Target, an (S)-ureidoglycine aminohydrolase cupin domain-containing protein from Aureimonas: MTMPIFNISDDIDLTPAMPAQGREGGSYRRQIWQDSTENGTIIAVWKAESGIYNYPGRDLEETFVVVEGEAIYSQADETPVTIGPGTIVSIAKGVPSRLEILSPFRKLATVIPKP

Starting minibinder, 94 residues: GPLSRDEIIRRVRSILEEYLRNAPDGSSQIIIVRLREVPSDDANDPRYEAQVNIRKSPNKNFNAKAMLSSIMLLLDVLLDLMDARARARARADV

This is the structural model for those sequences.
């Protein structure tokens, strides 16, 4: 098995910025590390600048680890928490969430569209 | 107290398995794992602390096995990244 280490700090600023579809915030960049056909799991680095990123609840599960930056994070109407490097968050299918990014932010995410 | 890499993996998996084993099909969980490297006298024996916070959600669209697998994968990646940083620091101190 090839080690999945792309350099997580790679300069993906060279990738085109994506609009934050379905979100209130600005734009983001994404580098896909793995796109598995067995279970549909996608592993990717996600990078964004400061801003508010609202997720209305998607038909997928996501788990991510924060690598760089700080954010205020909440799901549904739960009490927000501060997350930063070394924090792993799991988002269940259909759960709305809010990610208020406070500084240049990177996360490594696994996304499972139809678990 | 501070744990080795293998101990962290076992402890976090055990905590999550206990909670997820008892979750009914379709129940939602909100899981936050915070990992921190703790200073160690031996750069070849890094030590860690983890906090696991689990909140139930009313949303019933949930796959416990997939969620557990994803968390453990990212925990493993995070530990690799922290270990690589610790080794780079040790080389710089020589």
């Amino acid at each position: 098995m090839t080690m999945p280490i792309f350099n997580i700090s790679d300069d993906i600023d060279l990738t085109p910025a994506m609009p934050a579809q379905g979100r209130e915030g600005g734009s983001y960049r994404r580098q896909i590390w793995q796109d598995s056909t067995e279970n549909g799991t996608i592993i990717a680095v996600w990078k964004a600048e400061s801003g508010i990123y609202n997720y209305p609840g998607r038909d997928l599960e996501e788990t991510f680890v924060v690598v760089e930056g700080e954010a205020i994070y909440s799901q549904a109407d739960e009490t927000p928490v501060t997350i930063g490097p070394g924090t792993i968050v799991s988002i269940a299918k259909g759960v709305p969430s809010r990610l208020e990014i406070l500084s240049p932010f990177r996360k490594l995410a696994t996304v499972i569209p139809k678990p | 107290g501070p744990l080795s890499r293998d101990e962290i993996i076992r402890r976090v998996r055990s905590i999550l398995e206990e909670y997820l084993r008892n979750a009914p099909d379709g129940s939602s969980q909100i899981i936050i794992v915070r990992l921190r490297e703790v200073p160690s006298d031996d750069a070849n024996d890094p030590r860690y602390e983890a906090q696991v916070n689990i909140r139930k959600s009313p949303n019933k669209n949930f796959n416990a096995k997939a969620m557990l697998s994803s968390i453990m994968l990212l925990l493993d990646v995070l530990l690799d990244l922290m270990d690589a940083r610790a080794r780079a620091r040790a080389r710089a101190d020589v």

The site was an exposed strand of the target, around I88 and S90, and the surface beside it. The binder's first strand paired with this edge through backbone hydrogen bonds, while its second helix lay across the target's T63, V65 and L108. All structures and outcomes here came from computational prediction, and real binding may differ.

Each mutant was compared with its parent, the best design up to that point. Mutations always refer to the binder.

## Mutant 1

S57→N, L75→Q and V77→I altered a strand residue that grazed the target's V95 and helix residues resting on its I88 and L108, respectively. The mutant came out far behind in the prediction, with no reliable bound structure. Polar glutamine against hydrophobic I88 was a plausible cause, though not an isolated one.

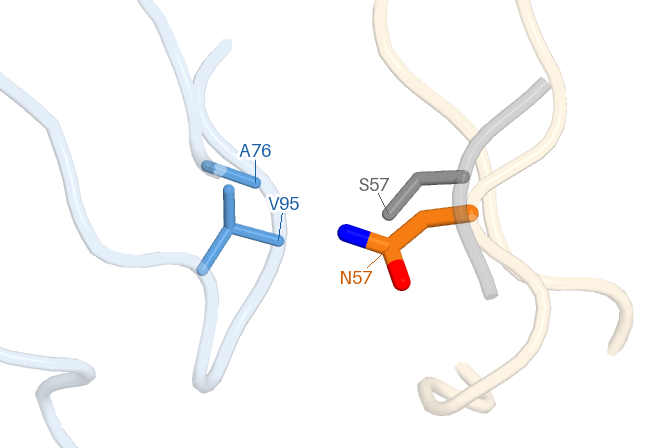
S57→N near target A76 and V95, with the old side chain gray, the new one orange and target residues blue. Only one of the repeated predictions is pictured each time, with dashes for its possible hydrogen bonds; the description keeps to bonds found in a majority of the models.

## Mutant 2

V33→G changed a residue whose backbone paired with the target's I88, and L73→K one that brushed its T110. Predicted affinity fell steeply, and the binder could not be placed with confidence. Glycine may have loosened the pairing strand, or lysine may have suited its surroundings poorly.

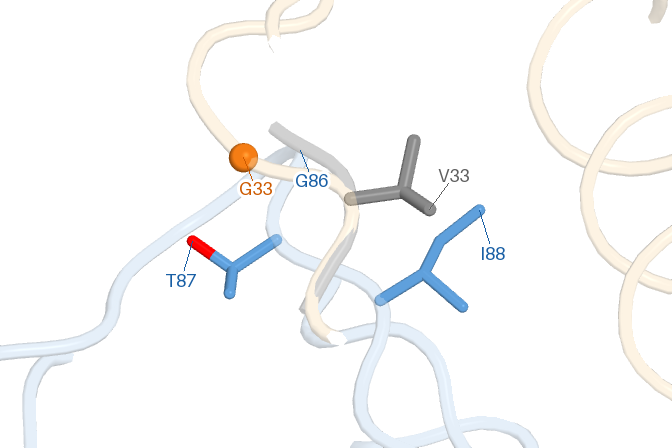
V33→G beside target G86, T87 and I88.

## Mutant 3

I31→T and L35→V replaced residues paired with the backbone of the target's S90 and G86. The mutant was predicted to bind better and became the parent. Both pairings held, T31's backbone gained a further bond to S90, and binder R55 formed a salt bridge with target E78. Valine's preference for strands may have helped, but the mutations could not be credited separately.

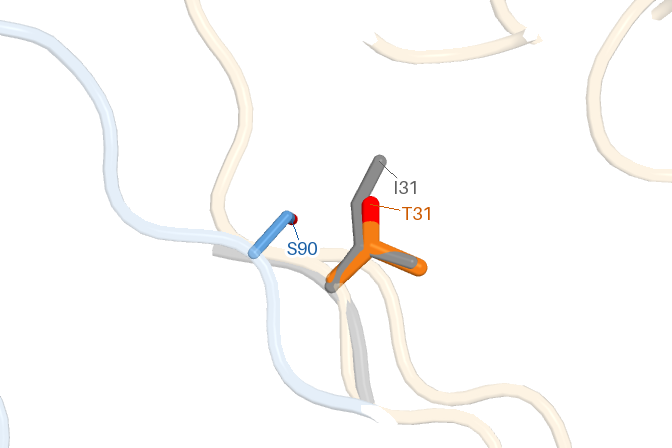
I31→T opposite target S90.

## Mutant 4

A43→P lay in a loop without steady target contact, while N63→D changed a residue whose backbone bonded to the target's E61. Predicted affinity stayed about level, and the parent was kept. D63 made the same bond, which needed no particular side chain.

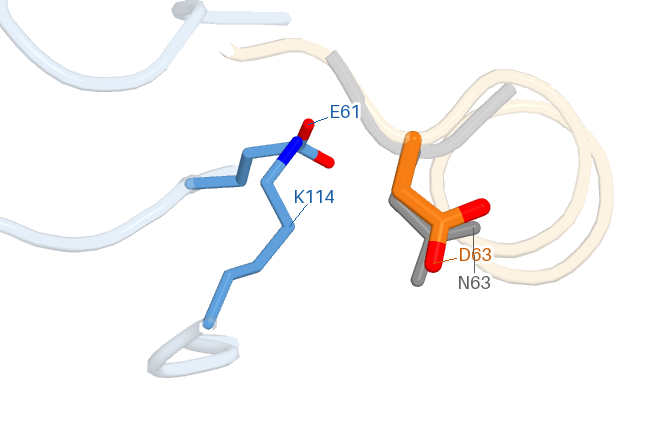
N63→D near target E61 and K114.

## Mutant 5

V35→I sat opposite the target's G86, and L75→Q replaced a leucine lying against its I88. The pair was computed to be highly unfavorable, leaving no dependable pose. This resembled mutant 1 and strengthened the suspicion that position 75 needed a hydrophobic side chain.

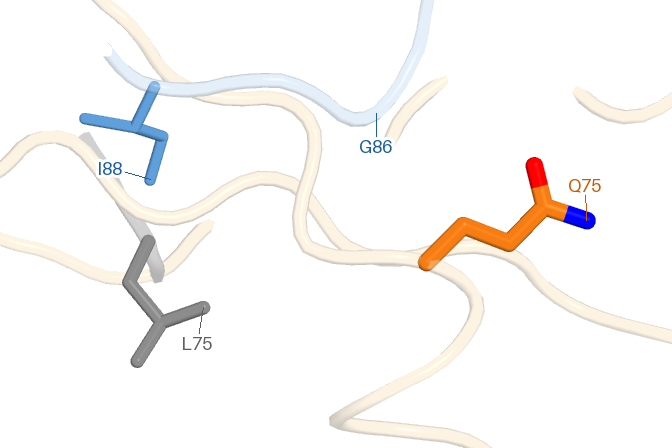
L75→Q near target G86 and I88, overlaid on the parent's pose.

## Mutant 6

I30→V shortened a side chain touching the target's Q75, and T31→I restored the original residue opposite its S90. Predicted affinity rose, and both mutations were carried forward. V30 now touched target Y73 and I91 as well, and binder Q29 paired with target A92. The smaller valine may have let the strand settle closer, extending the pairing.

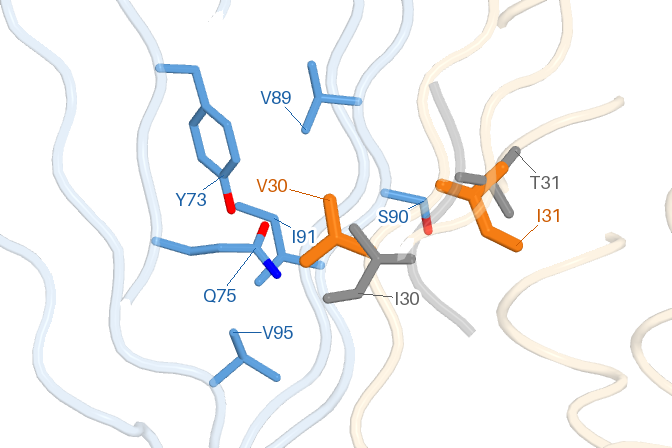
I30→V and T31→I among target Y73, Q75, S90 and I91.

## Mutant 7

S4→T had no steady target contact, and I32→L changed a residue skimming the target's edge strand. M67→K replaced a methionine packed against target E61, S90 and A92. The mutant was predicted to bind worse. K67 formed a salt bridge with E61 and a hydrogen bond to S90, but binder Q29 and V30 lost their recent gains. The new polar bonds apparently did not make up for a less well seated strand.

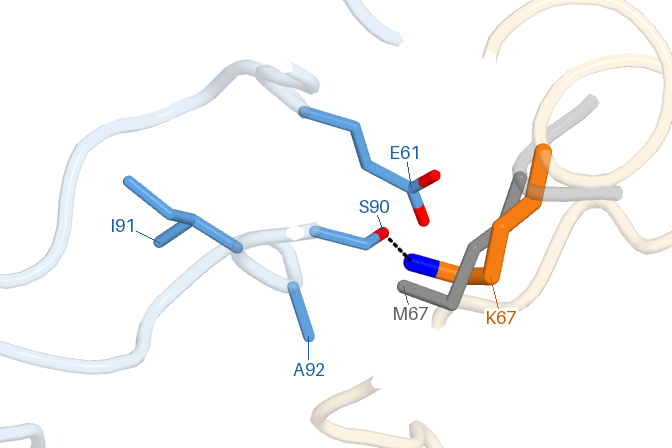
M67→K beside target E61, S90 and A92.

## Mutant 8

V30→I enlarged the residue touching target Y73, Q75 and I91. R34→D replaced an arginine bonded to the backbone of target T82, and L74→I a leucine covering target T63, F64, V65 and L108. Predicted affinity fell sharply. I30 touched only Q75, D34 bonded to target T87 instead, and I74 traded F64 for target I88. Any of these could have contributed, and aspartate was probably too short to replace arginine.

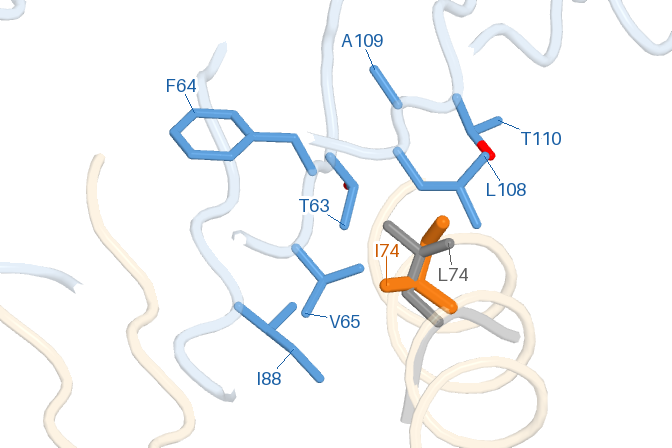
L74→I over target T63, F64, V65, I88 and L108.

## Mutant 9

R34→S and V35→P changed neighbors bonded to the backbone of the target's T82 and G86. The mutant came out well behind in the prediction. Both bonds disappeared. Serine lacks arginine's reach and proline has no backbone NH to donate, so this end of the strand probably came loose.

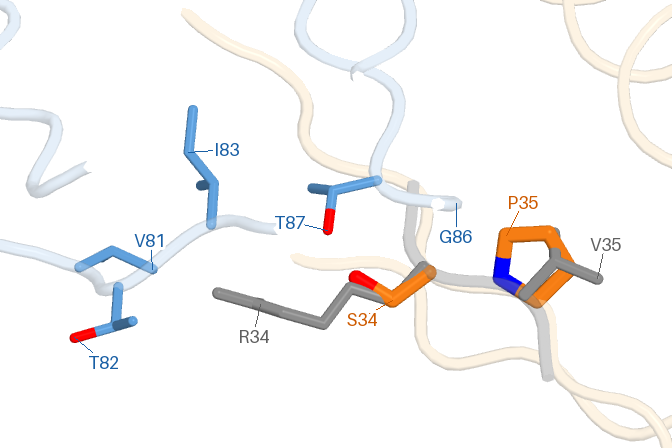
R34→S and V35→P near target T82, G86 and T87.

## Mutant 10

L74→F and L78→F enlarged the helix leucines flanking the target's V65. Predicted affinity hardly moved, and neither was adopted. F74 spread onto target A109 and T110 and F78 reached target P85, while binder S70 lost its bond to T110. The patch seemed to accept larger hydrophobic groups without rewarding them.

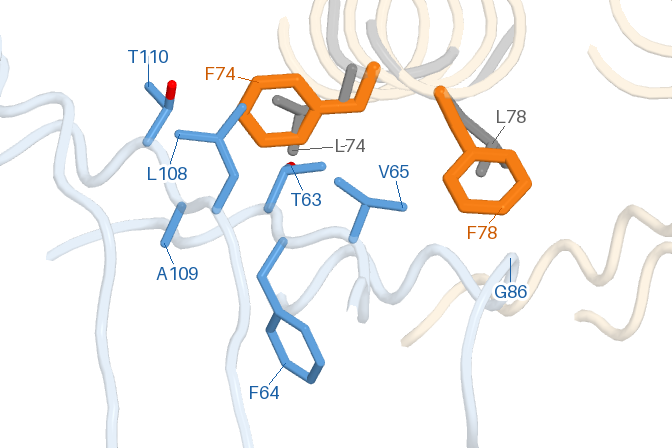
L74→F and L78→F over target T63, V65, G86 and L108.

## Mutant 11

K56→M changed a residue grazing the target's E78, and I71→R one packed against its S90. The mutant was predicted to bind much worse and had no trustworthy pose. A long, charged arginine may not have fitted between the helix and the target, although K56→M could also have mattered.

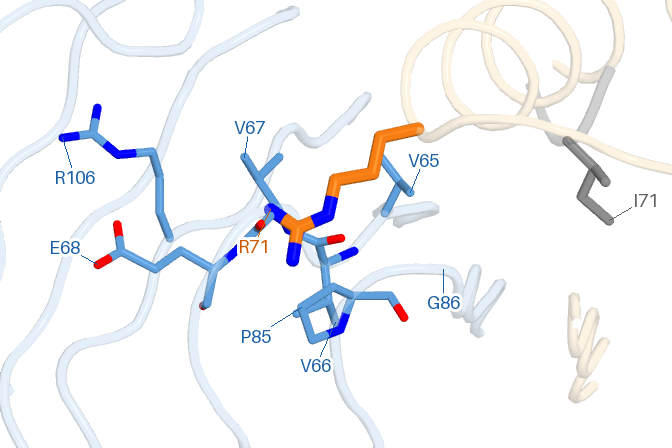
I71→R overlaid on the parent's pose, with target V65, V67, E68 and R106.

## Mutant 12

M67→N shortened the residue on target E61, S90 and A92, while L78→M replaced the leucine on target V65, G86 and I88. The prediction was roughly a tie, so the parent stayed. M78 kept the same partners, and N67 shifted to target I112. Methionine at 67 therefore appeared dispensable.

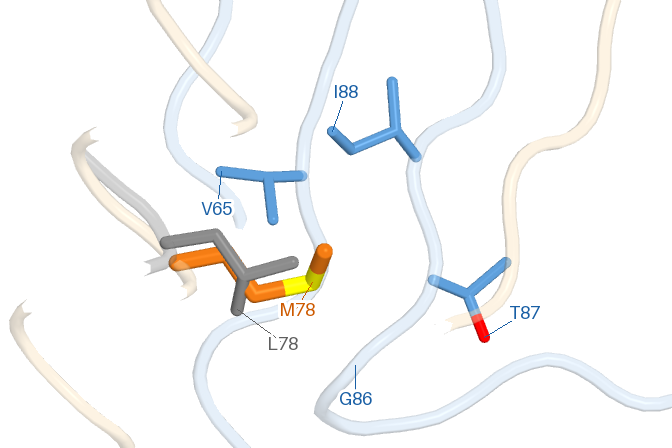
L78→M against target V65, G86 and I88.

## Mutant 13

A66→S, L73→F and M82→Q changed helix residues that only skirted the target, near its E61, I43 and G86, respectively. The combination was computed to be favorable and became the parent. S66 hydrogen-bonded to E61 and touched target P115, F73 packed against I43, and Q82 stayed marginal. A hydroxyl beside an acid and a ring against a hydrophobic residue both offered plausible gains, though neither was tested alone.

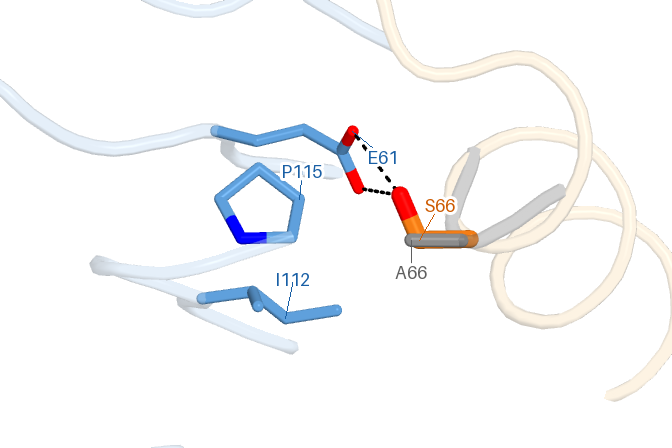
A66→S beside target E61, I112 and P115.

## Mutant 14

M67→Q and I71→Q replaced hydrophobic residues that both touched the target's S90. This mutant came out behind in the prediction. Q71 hydrogen-bonded to S90, but Q67 no longer reached target A92, and binder Q29 lost its pairing there. As in mutant 7, a new polar bond may have come at the strand's expense.

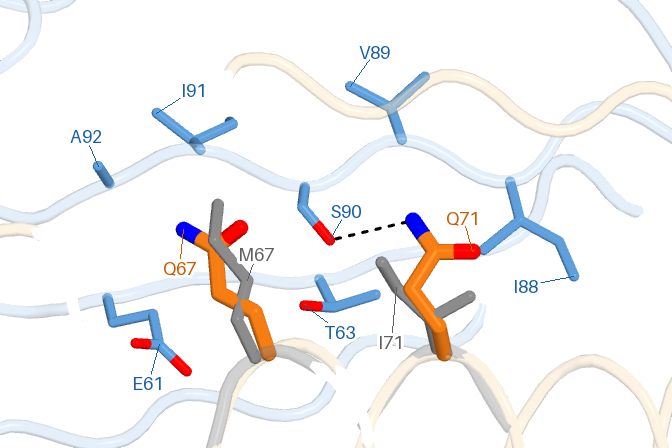
M67→Q and I71→Q around target E61, T63, S90 and A92.

## Mutant 15

R11→A had no steady target contact, and N59→D altered a loop residue brushing the target's K93 and V95. The pair was computed to be about neutral and was not kept. D59 formed no salt bridge with K93, perhaps because it remained at the exposed rim.

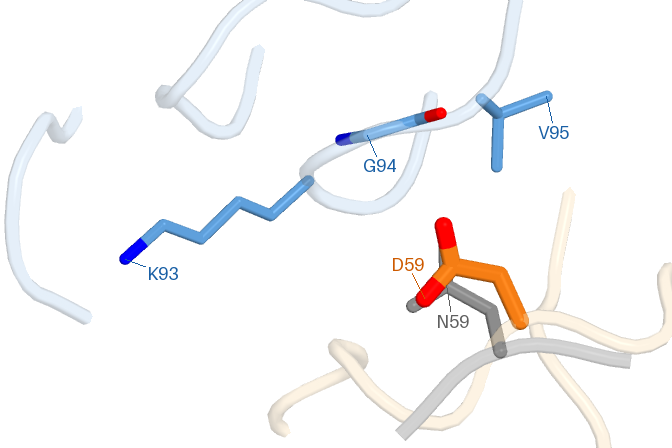
N59→D near target K93, G94 and V95.

## Mutant 16

N59→D, again at the edge of target K93 and V95, came with S69→G, at a helix position without steady contact. Predicted affinity was essentially unchanged, and the parent remained. Neither new residue engaged the target, suggesting that these positions contributed little.

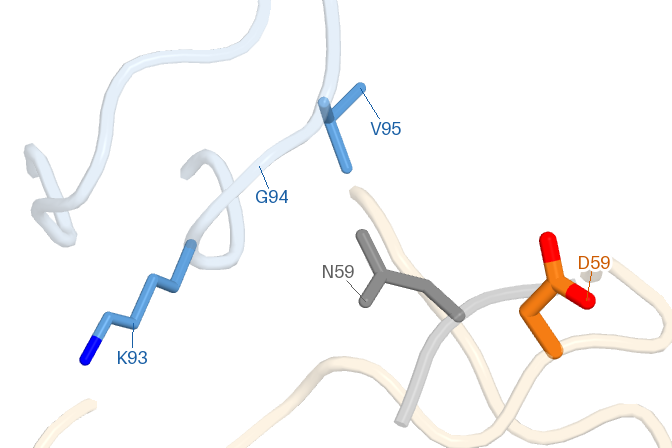
N59→D with target K93, G94 and V95.

## Mutant 17

Q29→P changed the residue paired with target A92, and L78→I the leucine on target V65, G86 and I88. The mutant drew level in the prediction and was not adopted. I78 lost I88 but kept its other partners. Unlike P35 earlier, P29 retained its backbone bond, presumably through its carbonyl, which proline leaves available.

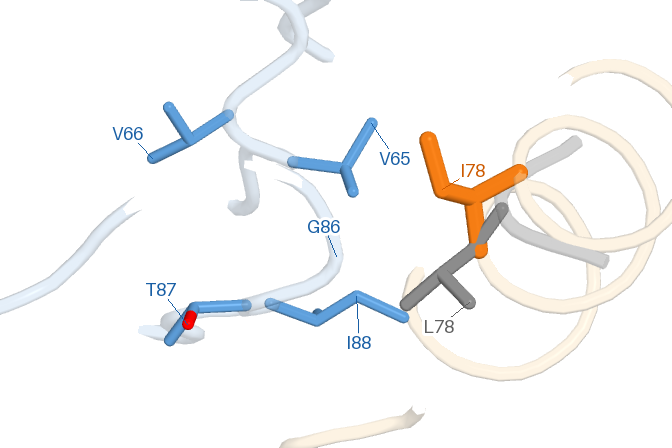
L78→I beside target V65, G86 and I88.

## Mutant 18

I31→T revisited the position paired with target S90, while F73→E replaced the ring on target I43. Predicted affinity fell a long way. E73 made no steady contact, and binder Q29 lost its pairing with target A92. Since T31 had been tolerated in mutant 3, a charge in place of hydrophobic packing was the likelier cause, though the background differed.

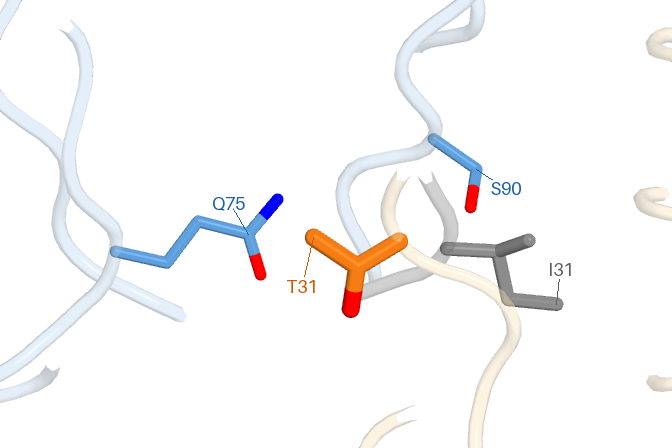
I31→T near target Q75 and S90.

## Mutant 19

S28→G changed a residue grazing the target's A92, and N63→D one that packed against its P115 and bonded to that backbone. The mutant was predicted to bind about as well as the parent, which was retained. The P115 contacts vanished, suggesting that they mattered little.

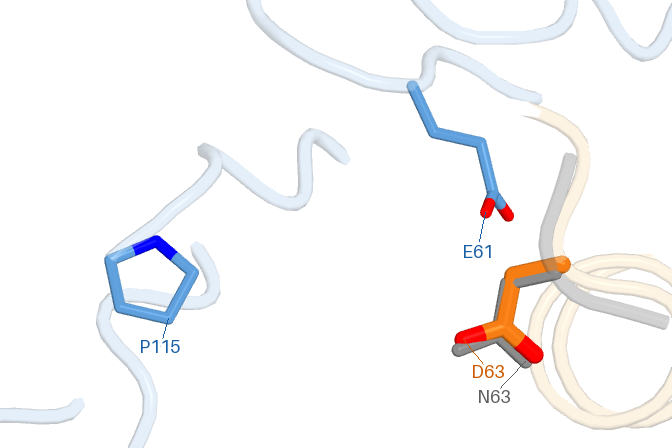
N63→D near target E61 and P115.

## What the predictions favored

The best design overall was mutant 13, carrying I30→V, L35→V, A66→S, L73→F and M82→Q. It was predicted to bind far better than the start, with a confidently modelled interface.

Final sequence: GPLSRDEIIRRVRSILEEYLRNAPDGSSQVIIVRVREVPSDDANDPRYEAQVNIRKSPNKNFNAKSMLSSIMFLLDVLLDLQDARARARARADV

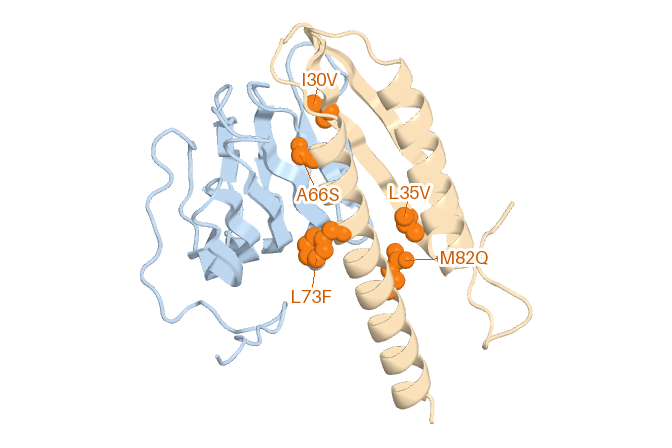
The final complex, with the target pale blue, the binder pale orange and side chains differing from the start as orange spheres.

The predictions favored an unbroken strand, with binder positions 29, 31, 33 and 35 paired to target A92, S90, I88 and G86. Valine suited positions 30, 33 and 35, isoleucine suited 31, and arginine at 34 reached the backbone of target T82.

On the helix, they favored hydrophobic side chains at 71, 74, 75 and 78, covering target S90, T63, V65, I88 and L108, with some freedom of shape at 78. At the margins, the best design placed a small hydrogen-bond donor at 66 by target E61 and an aromatic ring at 73 on target I43. Loop positions 59 and 63 were tolerant.

The changes to avoid, each seen only alongside other mutations, were glycine at 33, proline at 35, short side chains at 34, glutamine at 71 or 75, and charges at 67, 71 or 73. New polar bonds did not improve predicted binding when they came with a loss of strand pairing.